# Side-chain changes in a minibinder against RecX

A leucine stands out on one helix of the regulatory protein RecX from Beggiatoa, where two helices of a 70-residue minibinder converged on it in the starting model. All structures and binding effects described here were computed, not measured.

Target sequence, possibly a single domain of RecX: MLDAATYQQVKNNALDILSRREHSVVELQHKLLLRGYLYALVEQVVNELQAQDLLSDSRFCESFIRSRINKGYGWLHIQQALKMRGVQQQTIMACELLQDVDWFNLAKQVRMKRFGKKQPATLPERAKQMRFLQYRGFSHEQIRGALDNLE

Starting binder: MTRRERLKYFLRIVRRLKKKASPELRFMLDYFENMLQFLLGFSGDDGEDDDDEFDEEFMEDFEILFRRAR

Co-folded model of the target and the binder:
């Protein structure tokens, strides 16, 4: 059923994928397998691209965290998303970007963007805003900070 | 259809496909199932979020998977 592919065809597809953004190793592997390429060829191409530093979990991790923060996600979401994409915990925790992130301020900005500057007037509205921030991946402390109007 | 309802629908499809999948296809379906479960764990009922390039990429990849599984 699956078509045979040459090494060069797999590599060209991989480079095209990487030209759009950084990828994790696991992410690129699955995209190539999804296109029907043989596992052995995919593994060989991925190993070469890693050796050439064209594919890097560390660069993906930094790029992904930056992108997710800009989209308004909290750390609980971002960390789990990286794990699902096969990035090891030691790589995640080594990302220097994390030292500069004010997660409490981010939660405040995300709440205000979604609901406006005014704090919720009723308990049901407060609960709604808390659930939204929880689904965005903020901690309970960060959520309380955002809802207690702490600038 | 809300984003959460759509994710639940895709998860049901993936689980159905896994029942008859070859080992190779099952390997890819496991990845999609795990990702769908993750996305559901961080989705709410209160409307759509802004479009997200990673969600769009995932949906494009899912369409390719669906065509392979037909």
């Amino acid at each position: 059923m699956l078509d045979a592919a040459t090494y060069q065809q797999v590599k060209n597809n991989a480079l095209d994928i990487l030209s759009r953004r950084e990828h994790s190793v696991v992410e690129l592997q699955h995209k190539l397998l999804l296109r029907g390429y043989l596992y052995a060829l995919v593994e060989q191409v991925v190993n070469e691209l890693q050796a050439q530093d064209l594919l890097s979990d560390s660069r993906f991790c930094e790029s992904f965290i930056r992108s997710r923060i800009n989209k308004g996600y909290g750390w609980l979401h971002i960390q789990q998303a990286l794990k699902m994409r096969g990035v090891q915990q030691q790589t995640i925790m080594a990302c220097e970007l994390l030292q500069d992130v004010d997660w409490f301020n981010l939660a405040k900005q995300v709440r205000m963007k979604r609901f406006g500057k005014k704090q919720p007037a009723t308990l049901p509205e407060r609960a709604k805003q808390m659930r939204f921030l929880q689904y965005r991946g903020f901690s309970h402390e960060q959520i309380r900070g955002a809802l207690d109007n702490l600038e | 259809m809300t984003r959460r309802e759509r994710l639940k629908y895709f998860l049901r499809i993936v689980r159905r496909l896994k029942k008859k999948a070859s080992p190779e296809l099952r390997f890819m379906l496991d990845y999609f199932e795990n990702m769908l479960q993750f996305l559901l764990g961080f989705s709410g009922d209160d409307g759509e979020d802004d479009d997200d390039e990673f969600d769009e990429e995932f949906m494009e990849d899912f369409e390719i998977l669906f065509r392979r599984a037909r």

That leucine was target L34. Binder helix 2 ran past it toward target M84, an acidic loop faced basic target residues, and helix 3 led back to the leucine. Each candidate was compared with its parent sequence, the best design at that point.

1. D55E was predicted to leave binding about the same. Neither acid made a lasting target contact from this helix 3 position, so the extra methylene probably had little to act on. Binder F42 gained contact with target Y135, but the parent sequence stayed.

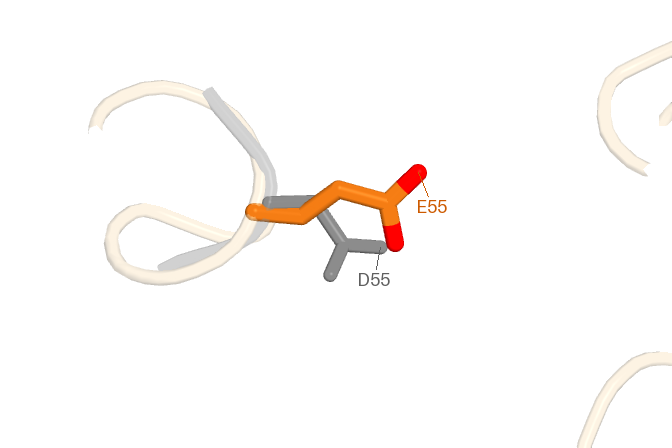
D55E, with the old side chain gray and the new one orange; target residues, blue in close-ups, are too distant to appear here. Throughout, dashed lines are the polar contacts of just the one model drawn; the text counts only contacts that most of the models share.

2. N34W/S43W/I64Y was strongly disfavored by the calculation. In the parent sequence, N34 lay against target M84, S43 grazed target Y135, and I64 rested on target L34. With these bulky aromatics installed, the binder could not be placed reliably. Crowding is plausible, but no single change can be blamed.

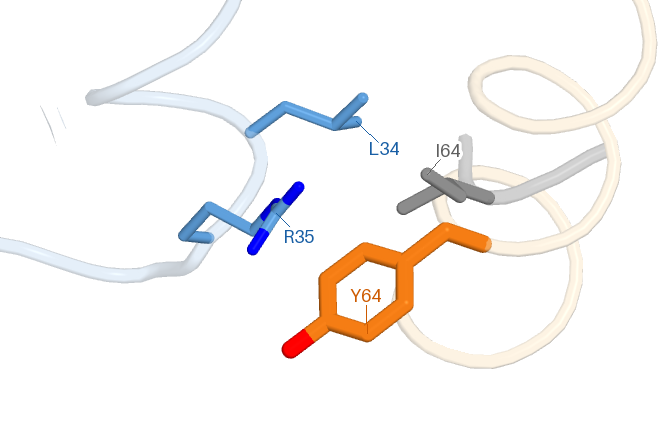
I64Y beside target L34 and R35.

3. M35Q/S43W/D52Q was expected to hurt badly. On helix 2, M35 had nestled against target M84 and R85, whereas glutamine only brushed M84. In the loop, Q52 lost the aspartate's salt bridge to target R68 and hydrogen bond to target Y73, while W43 made only glancing contacts. Lost packing and lost charge pairing may both have contributed.

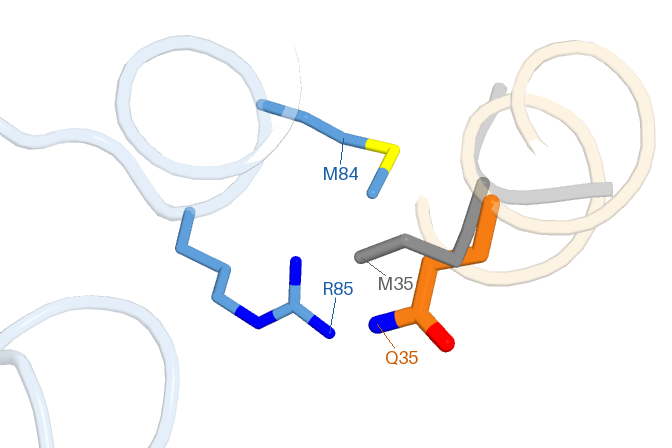
M35Q with target M84 and R85.

4. L65F was predicted to strengthen binding. Both side chains reached target L34 from helix 3, and the broader ring may have covered it better. Helix 2 also adjusted: binder M28 and Y31 gained contact with target H30 and V26, respectively, while binder F32 left L34. Binder R68 lost its hydrogen bond to the target L33 backbone. This candidate became the parent sequence.

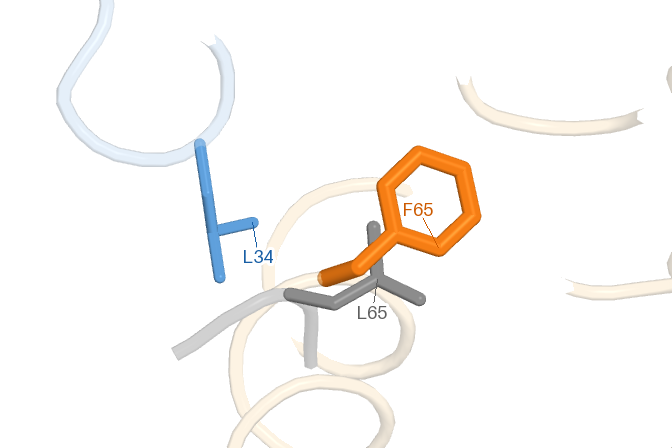
L65F next to target L34.

5. The calculation disfavored Y9K/D51P/F54R. F54, on helix 3, had sat among target R21, F64 and R68. Arginine still met R21 and F64 and hydrogen-bonded to target S63, but brought positive charge close to R21. Proline removed the loop's backbone hydrogen bond to target K71, and position 9 stayed off the interface. New salt bridges from binder D55 to target R68 and R85 apparently did not compensate.

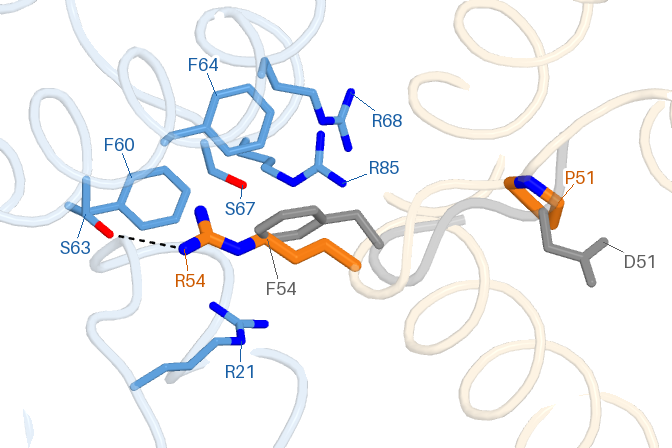
F54R and D51P among target residues including R21, S63, F64 and R68.

6. F27M/Y31E/F54K was predicted to weaken binding greatly. F27 had contacted target Q29, L33 and Y39, Y31 had covered target V26 and H30, and F54 had occupied its arginine-lined site. No dependable bound arrangement emerged. Removing so much aromatic surface is a likely cause, though the individual effects cannot be separated.

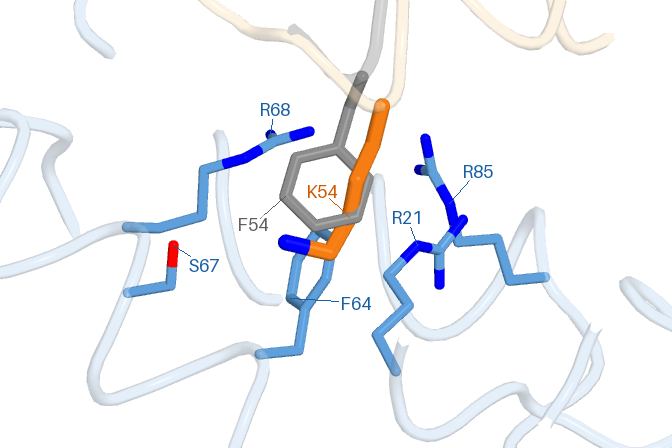
F54K with target R21, F64, S67, R68 and R85.

7. I64T was expected to make little difference and was not kept. The smaller, more polar threonine gave up isoleucine's contact with target L34, suggesting that this helix 3 contact contributed little.

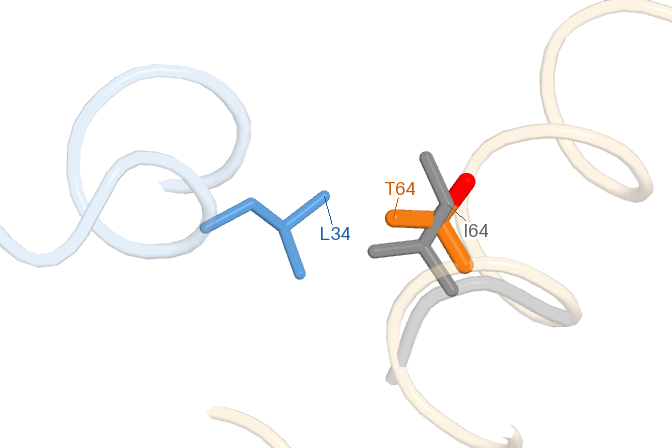
I64T near target L34.

8. F54Y came out neutral in the calculation. Tyrosine lay against target R21, F64 and R68 just as phenylalanine had. Either flat ring can pack with arginine and aromatic side chains, and the hydroxyl seemed to add nothing. F54 stayed.

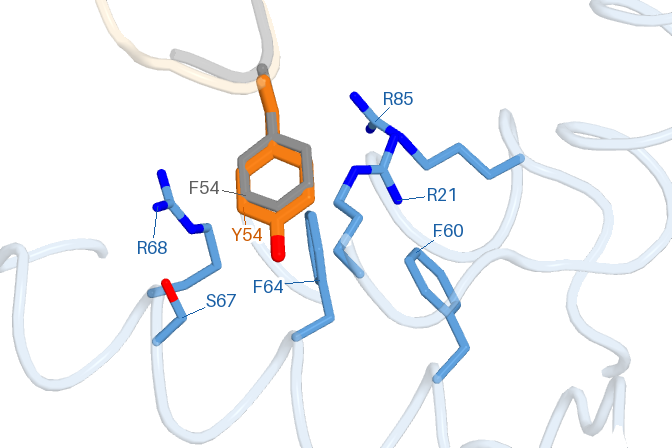
F54Y amid target residues including R21, F64 and R68.

9. For M28Q, predicted binding was essentially unchanged. Methionine had touched target H30, L33 and L34 from helix 2, while glutamine kept only L33. Elsewhere, binder E57 settled against target K31. The position appeared to tolerate a polar side chain, but the parent sequence was retained.

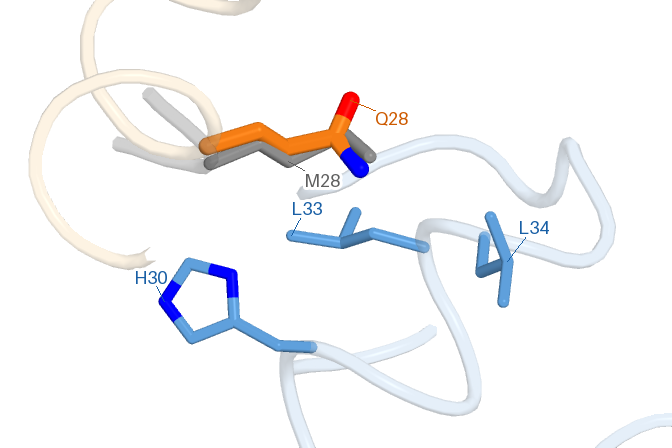
M28Q with target H30, L33 and L34.

10. S43T/E53A/F54D was expected to hurt. Positions 43 and 53 only skimmed the target before and after. D54 formed a salt bridge to target R21 but surrendered the ring's packing, and binder D51 lost its hydrogen bond to target K71. Binder D55 again paired with target R68 and R85. Added salt bridges thus seemed a poor substitute for the ring, although F54D was not tested alone.

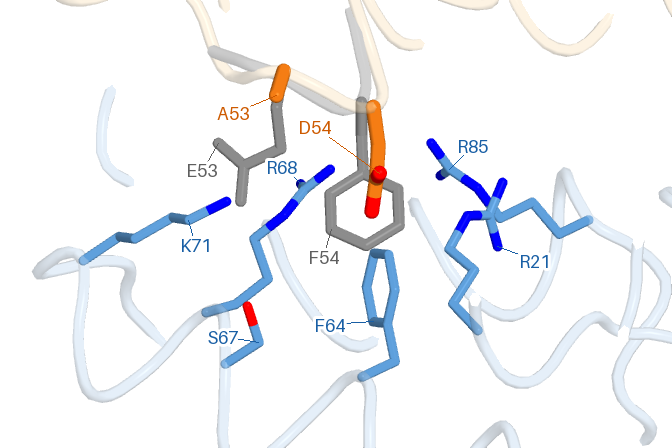
F54D and E53A with target residues including R21, F64, R68 and K71.

11. F32Y/M35V/R68S was heavily disfavored by the calculation. The short, branched valine kept target M84 but no longer reached target R85. Serine lost the hydrogen bond from binder R68 to the target L34 backbone, and position 32 exchanged packing against target H30 for a faint touch on L34. Either shortened side chain could have been costly.

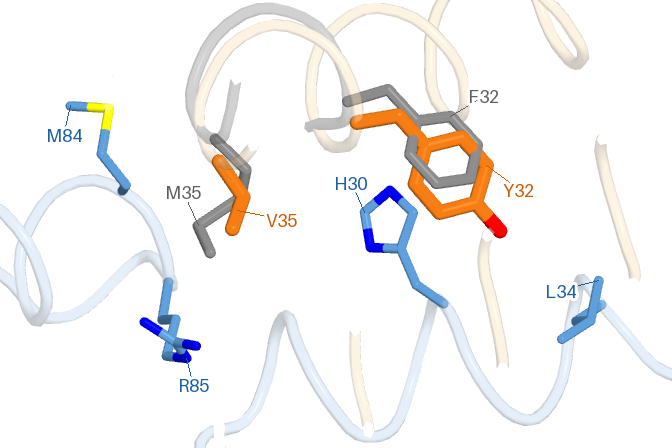
M35V and F32Y with target H30, L34, M84 and R85.

12. M28Q/F32Y/G44R was expected to help. Q28 held target H30 and L33 but released L34, and Y32 made only light contacts. In the loop, R44 lay against target Y135, which glycine had scarcely reached. Although this put a like charge near target R114, binder E48 gained a salt bridge to that arginine. Binder F27 also gained a backbone hydrogen bond to target H30. Since M28Q alone had been neutral, better loop contacts are a plausible explanation, but G44R was never isolated. All three changes entered the parent sequence.

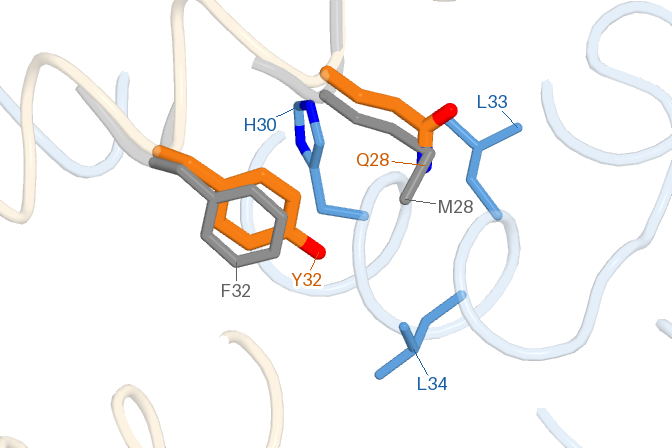
M28Q and F32Y beside target H30, L33 and L34.

13. M35E was predicted to weaken binding sharply. Glutamate formed a salt bridge with target R85 but lost methionine's packing against target M84 and R85. Binder D52 also lost its hydrogen bond to target Y73, and binder E53 its salt bridge to target R68. This lone change suggests that nonpolar bulk mattered more here than complementary charge, consistent with the glutamine and valine candidates.

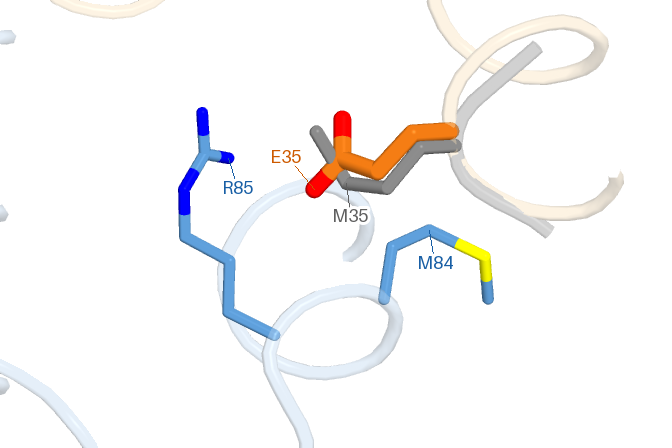
M35E with target M84 and R85.

14. D52A was disfavored by the calculation. The aspartate had bridged target R68 and K71 and hydrogen-bonded to target Y73, whereas alanine merely grazed target Y73 and R136. Nearby binder E48, D51 and E53 lost polar contacts too, despite new ones from E53 and D55. The carboxylate probably helped hold the whole loop against this basic surface.

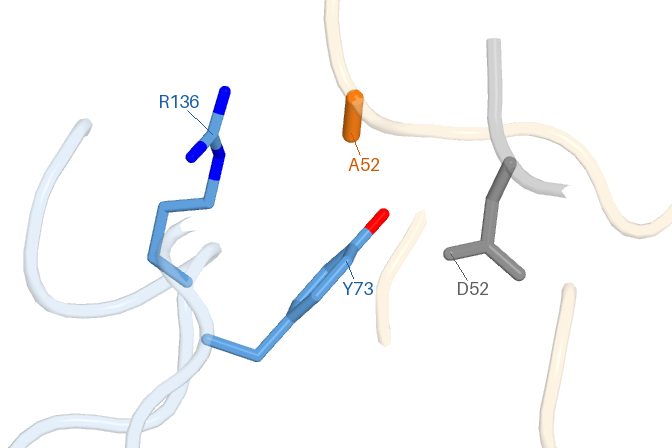
D52A with target Y73 and R136, the old binder superimposed on the new pose.

15. Binder R68K was expected neither to help nor to hurt. Lysine preserved the hydrogen bond from helix 3 to the target L34 backbone, so either long, basic donor appeared adequate. Arginine was retained.

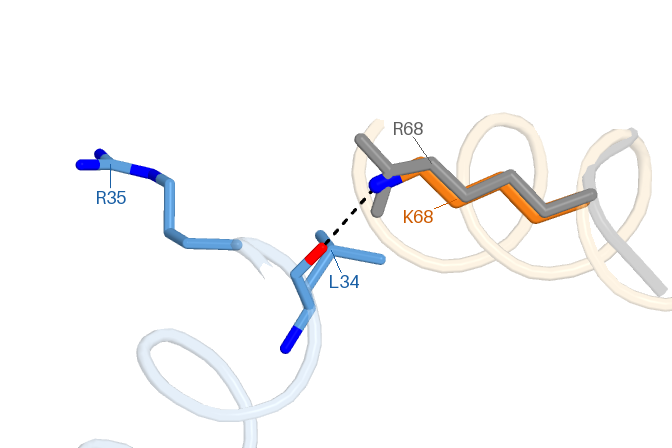
Binder R68K near target L34 and R35.

16. F54Y, now on the newer parent sequence, again left predicted binding about level. Tyrosine kept target R21, F64 and R68 and also reached target R85. The added contact brought no clear gain, and the change was not adopted.

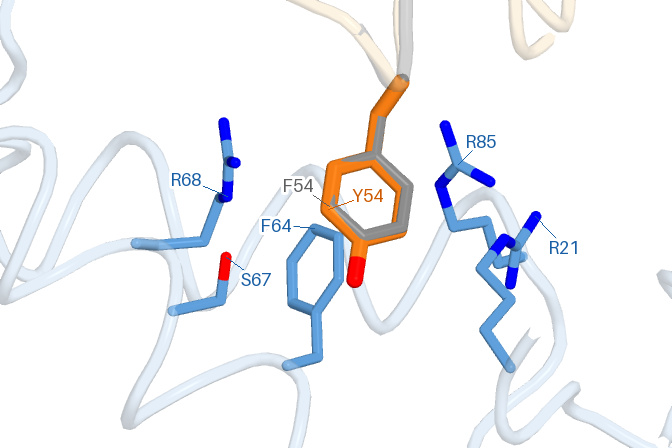
F54Y with target R21, F64, S67, R68 and R85.

The best design overall was candidate 12, carrying M28Q/F32Y/G44R/L65F. The calculation favored it over the start by a large margin and modelled its interface with confidence.

Final binder: MTRRERLKYFLRIVRRLKKKASPELRFQLDYYENMLQFLLGFSRDDGEDDDDEFDEEFMEDFEIFFRRAR

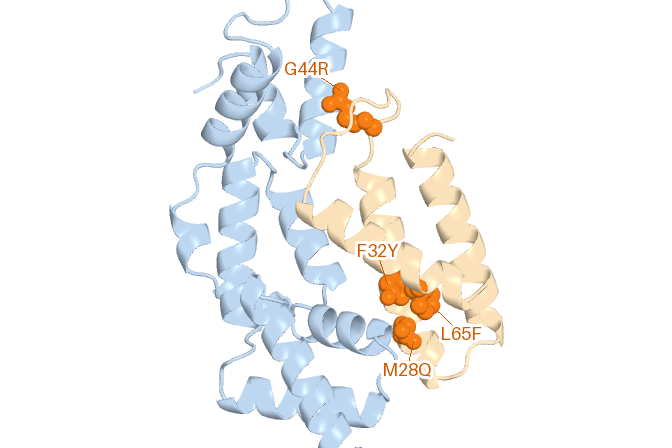
The final complex, with the target pale blue, the binder pale orange and side chains that differ from the start as orange spheres.

Against RecX, the predictions favored nonpolar packing from two helices, joined by an acidic loop. The clearest preferences were methionine at binder position 35, against target M84 and R85, and aspartate at 52, facing target R68, K71 and Y73. Position 54 did best with an aromatic ring, either phenylalanine or tyrosine, and position 65 with phenylalanine over leucine. Binder F27, Y31, F38 and F42 supplied further aromatic contacts, though none was tested alone. Arginine at 44 was favored as part of a combination, either arginine or lysine served at 68, and positions 28, 55 and 64 tolerated the polar replacements tried.

The predictions argued against an acid at binder position 35 or removing the one at 52. Less directly, they also disfavored shortening 35, putting a charge at 54, and adding large aromatics at 34, 43 and 64 together. Although the site is rich in arginine, candidates that traded nonpolar packing at 35 or 54 for a salt bridge were predicted to bind more weakly.